Designing a nanobody against tRNA 2-thiouridine synthesizing protein A

The target is tRNA 2-thiouridine synthesizing protein A from Actinomycetes.

Target sequence: MERLPDGAHLLRGGDLGCARLLVLLRQEAKQLPEGAVVHLETSDPIAPIDLPAWCRITGHGYLGPVEDEGVPRYGVRLSPVAKATDPQFPWRVVG

Starting nanobody, numbered sequentially along the chain: DVQLQASGGGSVQAGGSLRLSCVASQNISDFPYMGWYRQVPGSQRERVALITSLGIDYAGSVEGRFTISRDNAKNSIYLQMNNLKPEDSAVYYCRASDWGSYWGQGTQVTVSS

Backbone model:
Amino acid sequence: MERLPDGAHLLRGGDLGCARLLVLLRQEAKQLPEGAVVHLETSDPIAPIDLPAWCRITGHGYLGPVEDEGVPRYGVRLSPVAKATDPQFPWRVVG
Amino acid sequence: DVQLQASGGGSVQAGGSLRLSCVASQNISDFPYMGWYRQVPGSQRERVALITSLGIDYAGSVEGRFTISRDNAKNSIYLQMNNLKPEDSAVYYCRASDWGSYWGQGTQVTVSS
């Protein structure tokens, strides 16, 4: 995971759908400090619709659209008290 | 591959109620994510309600008025829409997702003053 000049972490989704990107986020977040800010980069048009809902449901913070380099980026603040999600299904509780 | 059939739209006066149904061609317990979206022509499709294994989420504009539910025995999800307003007029789409997205045909809801 790339580190940005402002201290946030960049997760590049490329052409991955939002659900796949959230699986990746779960895995990469294990290596991040408490309260880390992650910028999720994805061209999936559902991302700005689903990410706020996912954050509300899990307890993570949604930071909205952030500065990007042509592919949209969305900020998420990781919460240590958020619900853990399934390794393969970001909309399921750890099962 | 997966077929979703939405129904229950129609015309109603403001303050009225409608119940939308979405029937899936396969067992809906296989989908950890299902929901309702709506779209007005010329606008982006917006999320109305989600029902997931993690919980239920509503758009702020419909919270308290709309209720999403699922019935696995009938392979269906529902959207109960109460106290309808003209701004709720849209084409409503159901969606199921695992890794891809499966969308139903839209059903028109029209709310008149």

Every structure and outcome here is a computed prediction, untested by experiment.

Is Tyr33Met, in the binder's CDR1, a good idea or a bad one? A good one: predicted affinity rises. Tyrosine hydrogen-bonds to the target's Asp50 and packs against its Trp91. Methionine keeps only the Trp91 contact, while binder Pro32 gains contact with target Phe89 and Trp91. A flexible, nonpolar side chain may let the loop settle against these rings. This design becomes the current lead.

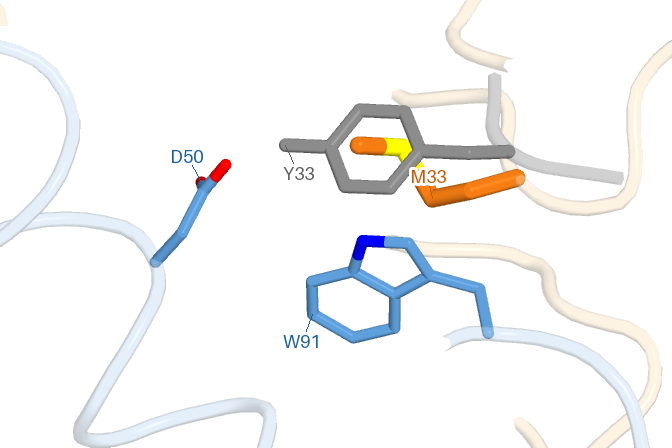
Tyr33Met beside target Asp50 and Trp91, with the old side chain gray, the new one orange and target residues blue. Here and below, any dashes link polar atoms that lie close in one sampled model; the text counts only contacts that most of the models share.

Do Leu54Gly in CDR2, with Trp99Ser and Ser101Asp in CDR3, reduce binding? No, they increase it in the model. Leu54 lies across a patch including target Ile57, Trp91 and Val93, which glycine only skims. Ser99 retains tryptophan's contacts with target Arg20 and Phe89, and Asp101 grazes target Ala19. Binder Ser53 trades its backbone hydrogen bond to target Trp91 for a bond to Val93. Shedding bulk may help the loops fit, though no single substitution can take the credit. All three join the current lead.

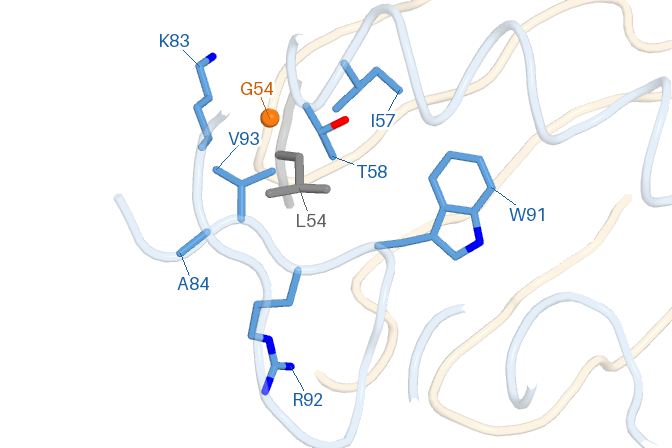
Leu54Gly among target residues including Ile57, Lys83, Trp91 and Val93.

Would passing over Ser29Ile mean missing a better binder? No, it is predicted to bind about the same. Either side chain at this CDR1 position only brushes target Arg92, so the added hydrophobic surface has little to cover. Ser29 stays.

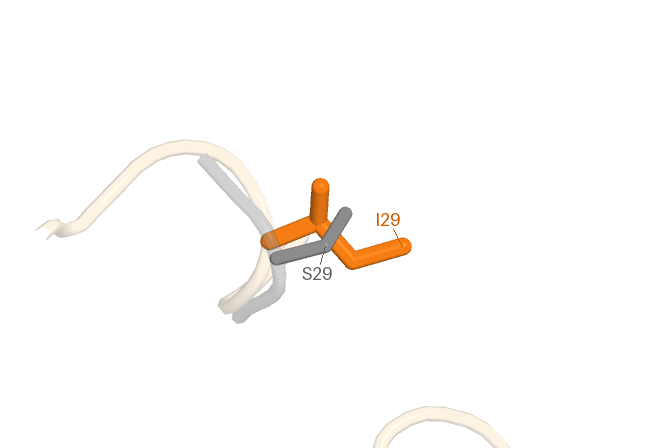
Ser29Ile, with no target residue near enough to be drawn.

Are Thr52Val and Gly54Val, both in CDR2, good or bad for binding? Neither, really: predicted binding holds steady. Val52 keeps threonine's contact with target Ile57 but loses Trp91. Val54 rests on target Val93, whose backbone no longer bonds to binder Ser53. Gains and losses may cancel, and the current lead stands.

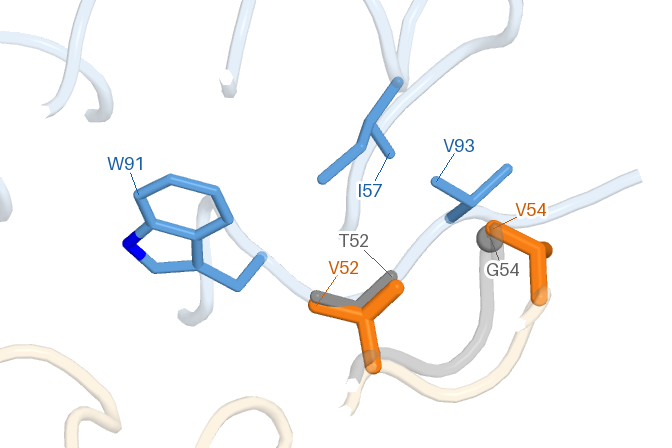
Thr52Val and Gly54Val with target Ile57, Trp91 and Val93.

Does Asp98Ser, in CDR3, weaken binding? No, computed binding holds. Both residues lean on target Phe89, suggesting that the charge matters little in this pose. Asp98 is kept.

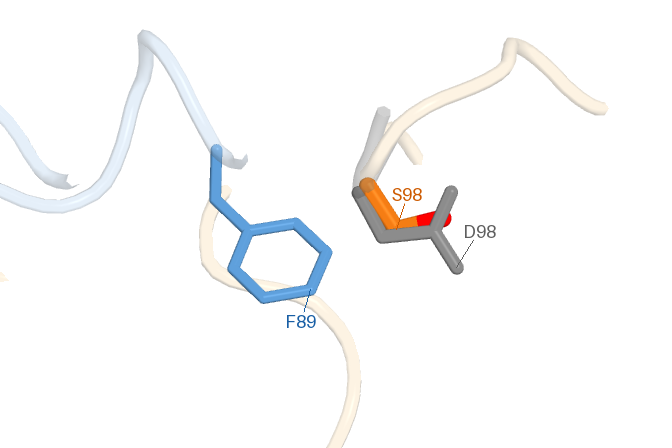
Asp98Ser next to target Phe89.

If we skip Ser97Arg, also in CDR3, do we miss an improvement? No, predicted binding declines. Like serine, arginine makes only glancing contact with target Ala19 and Trp91, and its charge finds no partner. Despite new hydrogen bonds elsewhere, binder Pro32 and Asp98 both lose target Phe89, so the long side chain may be unsettling the loops. Ser97 remains.

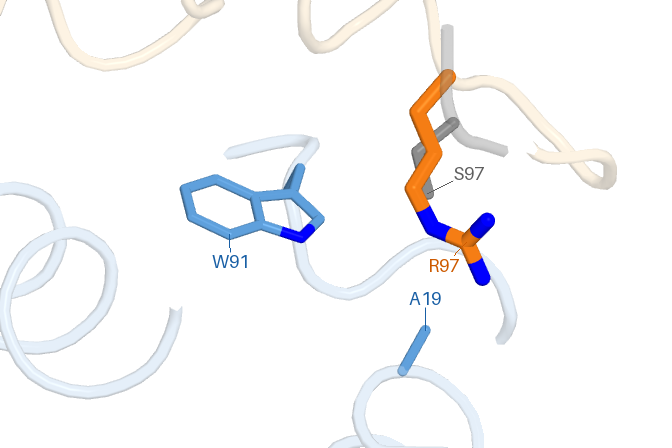
Ser97Arg near target Ala19 and Trp91.

What about Leu50Ala and Thr52Gln in CDR2, with Arg95Gln in CDR3: wise or unwise? Unwise, as predicted binding drops sharply. In the current lead, Leu50 and Thr52 press on target Trp91, and Arg95 forms a salt bridge with target Asp50. The variant cannot be placed reliably, so its contacts are unknown. Removing both nonpolar bulk and a charge pair is a plausible cause, and the set is discarded.

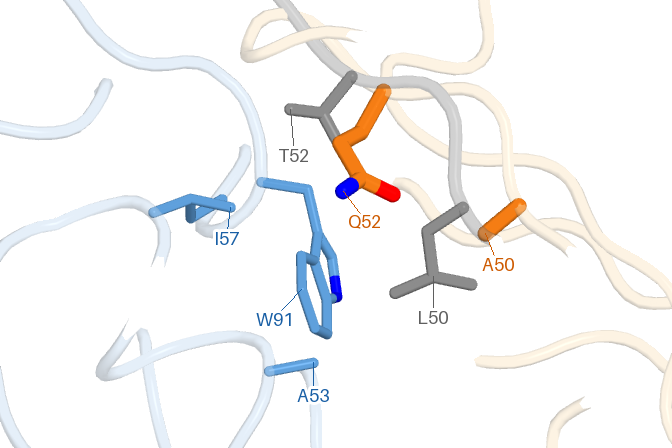
Thr52Gln and Leu50Ala with target Ala53, Ile57 and Trp91.

Do Thr52Leu, Ser99Gln and Asp101Val reduce binding? Yes, the model says they do. Leu52 holds target Ile57 but loses Trp91, as does binder Leu50. Gln99 keeps target Phe89 without Arg20, and Val101 makes no lasting contact. Thinner packing around Trp91 may contribute, but this step cannot separate the three. None is kept.

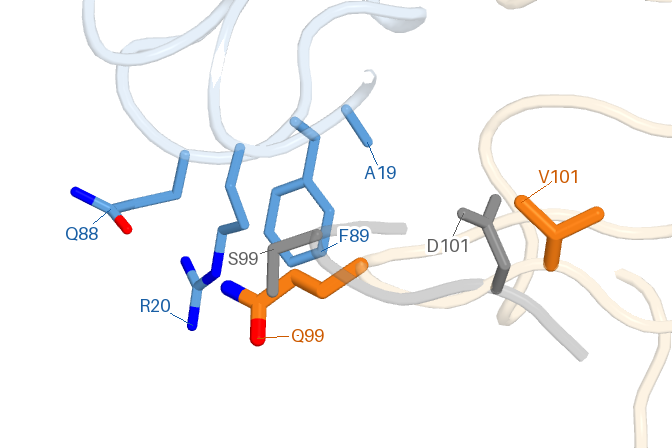
Ser99Gln and Asp101Val with target Ala19, Arg20, Gln88 and Phe89.

Would leaving out Leu50Tyr cost us a stronger binder? No, its predicted binding is far weaker. Tyrosine keeps leucine's contact with target Trp91, reaches Ala53 and hydrogen-bonds to Asp50. However, binder Thr52 loses target Ile57 and Trp91, and framework Arg47 loses target Ala53. The ring probably crowds out its neighbors, costing more than a hydrogen bond repays. Leu50 stays.

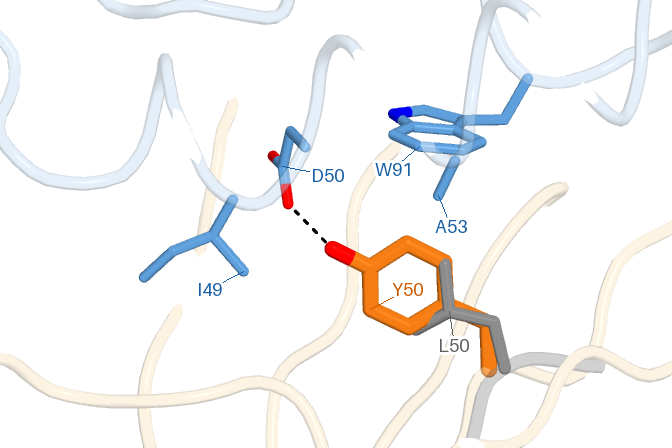
Leu50Tyr among target Ile49, Asp50, Ala53 and Trp91.

Is it a good move to combine Asp57Tyr in CDR2 with Ser97Val and Asp101Trp? A bad one: computed binding falls steeply. Binder Asp57 forms a salt bridge with Arg56 on a target helix, which neutral tyrosine cannot replace, while Ser97 and Asp101 sit at the fringe of the interface. No dependable pose emerges, so the missing charge is only a suspect. The current lead is unchanged.

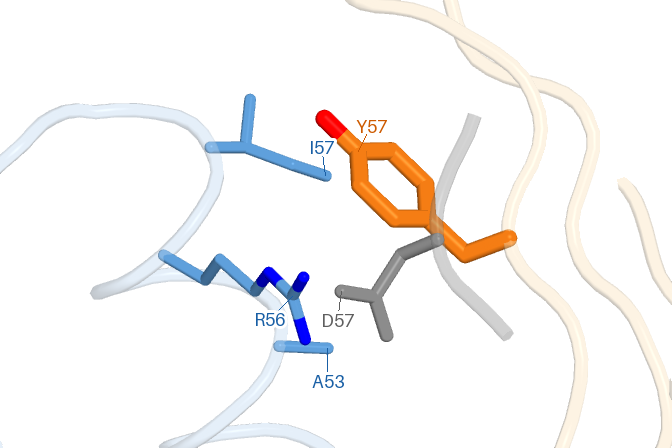
Asp57Tyr with target Ala53, Arg56 and Ile57.

Do Asp30Asn and Pro32Gly, in CDR1, lower affinity? No, they raise predicted affinity greatly. Where Asp30 only brushes target Arg92, Asn30 makes a backbone hydrogen bond to it. Glycine gives up most of proline's packing on target Phe89, Trp91 and Arg92. Meanwhile binder Asp98 gains contact with target Pro90 and a bond to the Trp91 backbone, and the binder's Gly54 backbone bonds to target Lys83. The extra room and flexibility may let all three CDRs close around this target loop. Both substitutions enter the current lead.

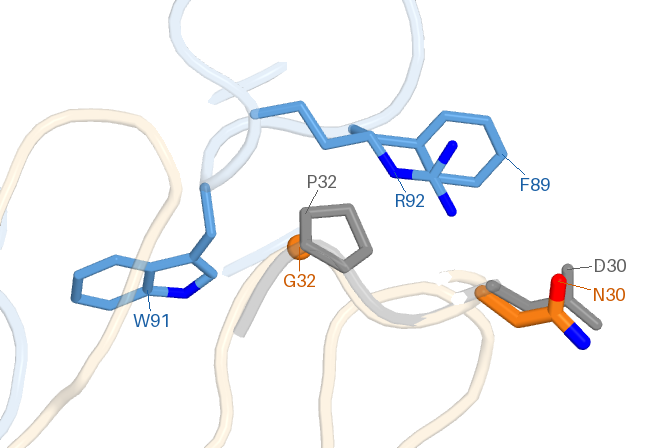
Pro32Gly and Asp30Asn beside target Phe89, Trp91 and Arg92.

Would dropping Met33Ile, Gly54Leu and Ser99Trp from the panel mean overlooking a gain? No, modelled binding is much weaker. Ile33 still meets target Trp91, and Leu54 and Trp99 recover their broad packing. But Ser99's hydrogen bond to target Arg92 in the current lead disappears, and binder Asp98 lets go of target Pro90 and Trp91. Bulk seems to displace well-placed polar contacts, and the set is left behind.

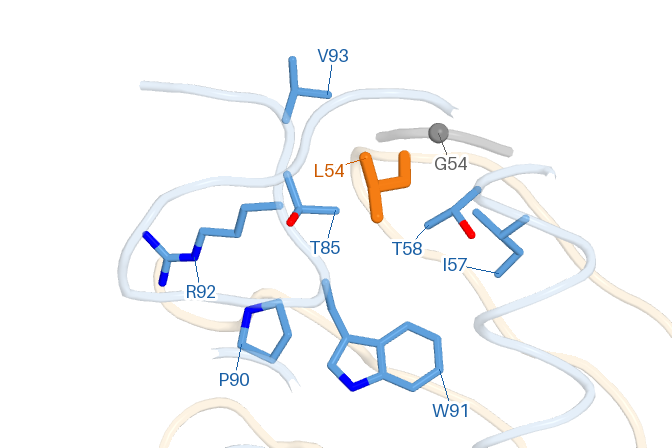
Gly54Leu among target residues including Ile57, Thr85, Trp91 and Val93.

Is Gly32Pro with Gly54Leu and Ser99Trp a good idea? No, predicted affinity falls a long way. All three restored side chains pack against the target, yet the hydrogen bonds from binder Ser53, Asp98 and Ser99 to target Val93, Trp91 and Arg92 vanish. The pair shared with the previous step is suspect, although proline may also contribute. We keep the current lead.

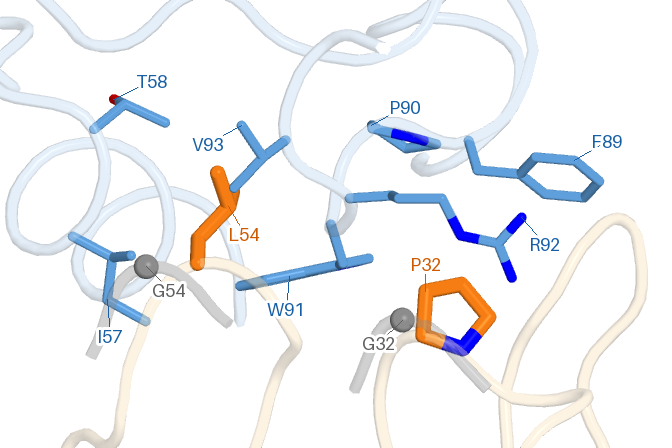
Gly54Leu and Gly32Pro with target residues including Ile57, Phe89, Trp91 and Arg92.

Do Gly54Asn and Ser99Thr reduce binding? Yes, substantially, according to the prediction. Asn54 hydrogen-bonds to target Lys83 and the Ile57 backbone, but binder Ser53 loses its bond to target Val93. Thr99 touches target Arg20 instead of bonding to Arg92. Even modest enlargements may disturb this fit, and neither is adopted.

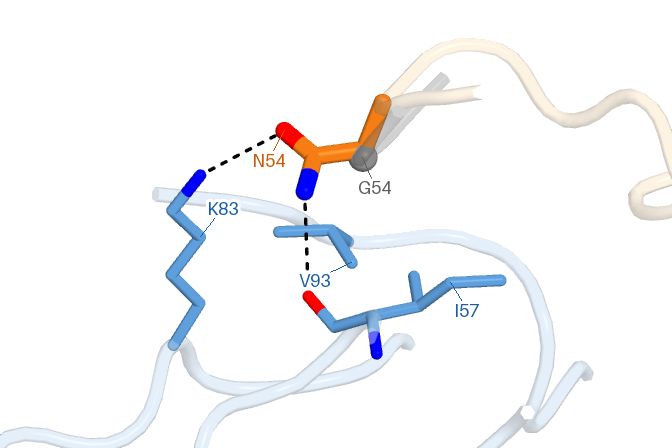
Gly54Asn with target Ile57, Lys83 and Val93.

Would we miss a better binder by omitting Gly32Val? No, predicted binding declines markedly. Valine packs on target Phe89, Trp91 and Arg92, much as proline does, and the backbone bonds from binder Asn30 and Gly54 to target Arg92 and Lys83 are lost. This lone substitution shows that position 32 matters in itself, probably because a side chain there holds the target loop away. Gly32 stays.

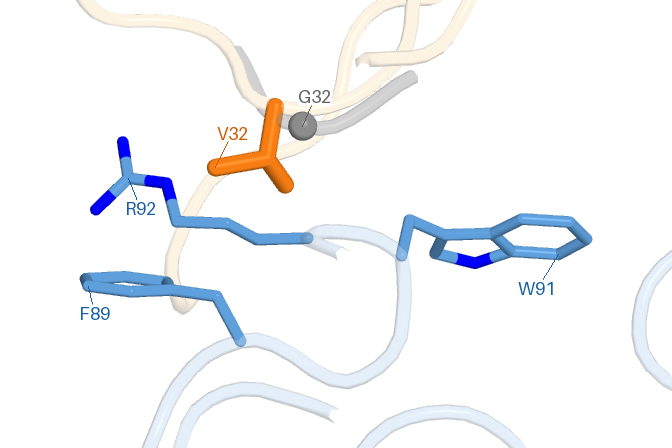
Gly32Val against target Phe89, Trp91 and Arg92.

Are Asn30Tyr, Ser53Ala and Ser99Asp good or bad together? Bad, with a large fall in computed affinity. The original residues all hydrogen-bond to target Arg92 or Val93. Tyr30 and Ala53 make no sustained contact, and Asp99 lies against target Phe89 instead of pairing with Arg92. Binder Asp98 also loses target Pro90 and Trp91. Dismantling this network probably explains the fall, and the current lead holds.

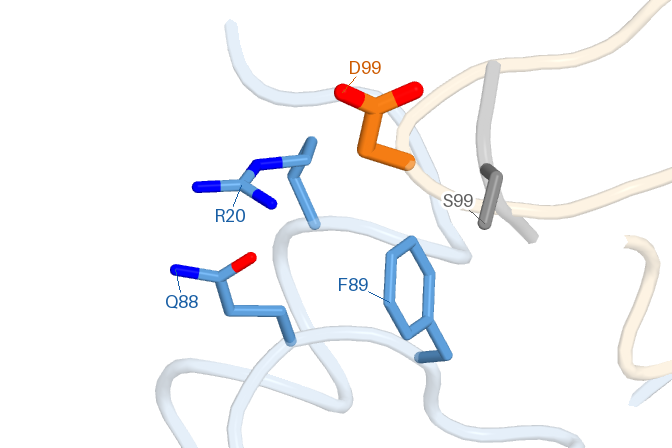
Ser99Asp near target Arg20, Gln88 and Phe89, with the earlier binder superimposed on the new pose.

Do Asp98Gly and Ser99Asn weaken binding? Yes, the predicted loss is large. Glycine gives up Asp98's packing along target Phe89, Pro90 and Trp91 and its bond to the Trp91 backbone. Asn99 meets target Phe89 without bonding to Arg92. Position 98 tolerated serine earlier, but that was before it made these extra contacts. Neither substitution is kept.

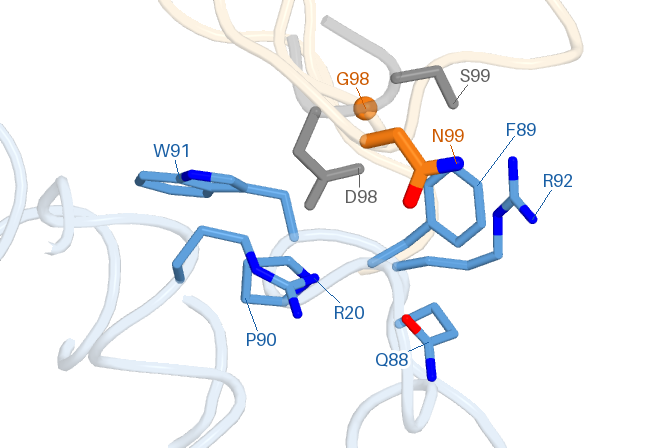
Asp98Gly and Ser99Asn with target Arg20 and the stretch from Gln88 to Arg92.

The best design overall carries Asp30Asn, Pro32Gly, Tyr33Met, Leu54Gly, Trp99Ser and Ser101Asp. It is predicted to bind far better than the starting nanobody, with a confidently modelled interface.

Final sequence: DVQLQASGGGSVQAGGSLRLSCVASQNISNFGMMGWYRQVPGSQRERVALITSGGIDYAGSVEGRFTISRDNAKNSIYLQMNNLKPEDSAVYYCRASDSGDYWGQGTQVTVSS

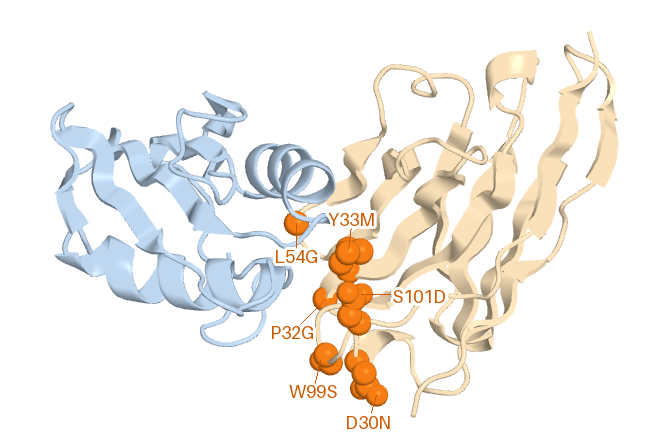
The final complex, with the target pale blue, the binder pale orange and side chains that differ from the start as orange spheres.

So what does this target want? The predictions favor a close fit around its loop from Phe89 to Val93. Target Trp91 takes medium-sized side chains, supplied by binder Met33, Leu50 and Thr52. Binder Asn30, Ser53, Asp98 and Ser99 provide compact polar residues that hydrogen-bond along that loop, and glycines at 32 and 54 appear to leave it room. On the helical side, target Asp50 pairs with binder Arg95 and framework Tyr37, and target Arg56 with binder Asp57, although none of these binder residues is changed alone.

The predictions argue against tyrosine at binder positions 33 and 50, arginine at 97 and valine at 32. They also disfavor leucine at 54 together with tryptophan at 99, and combinations that remove a salt bridge. In these models, extra packing is a poor trade when it costs the hydrogen bonds to the target's loop.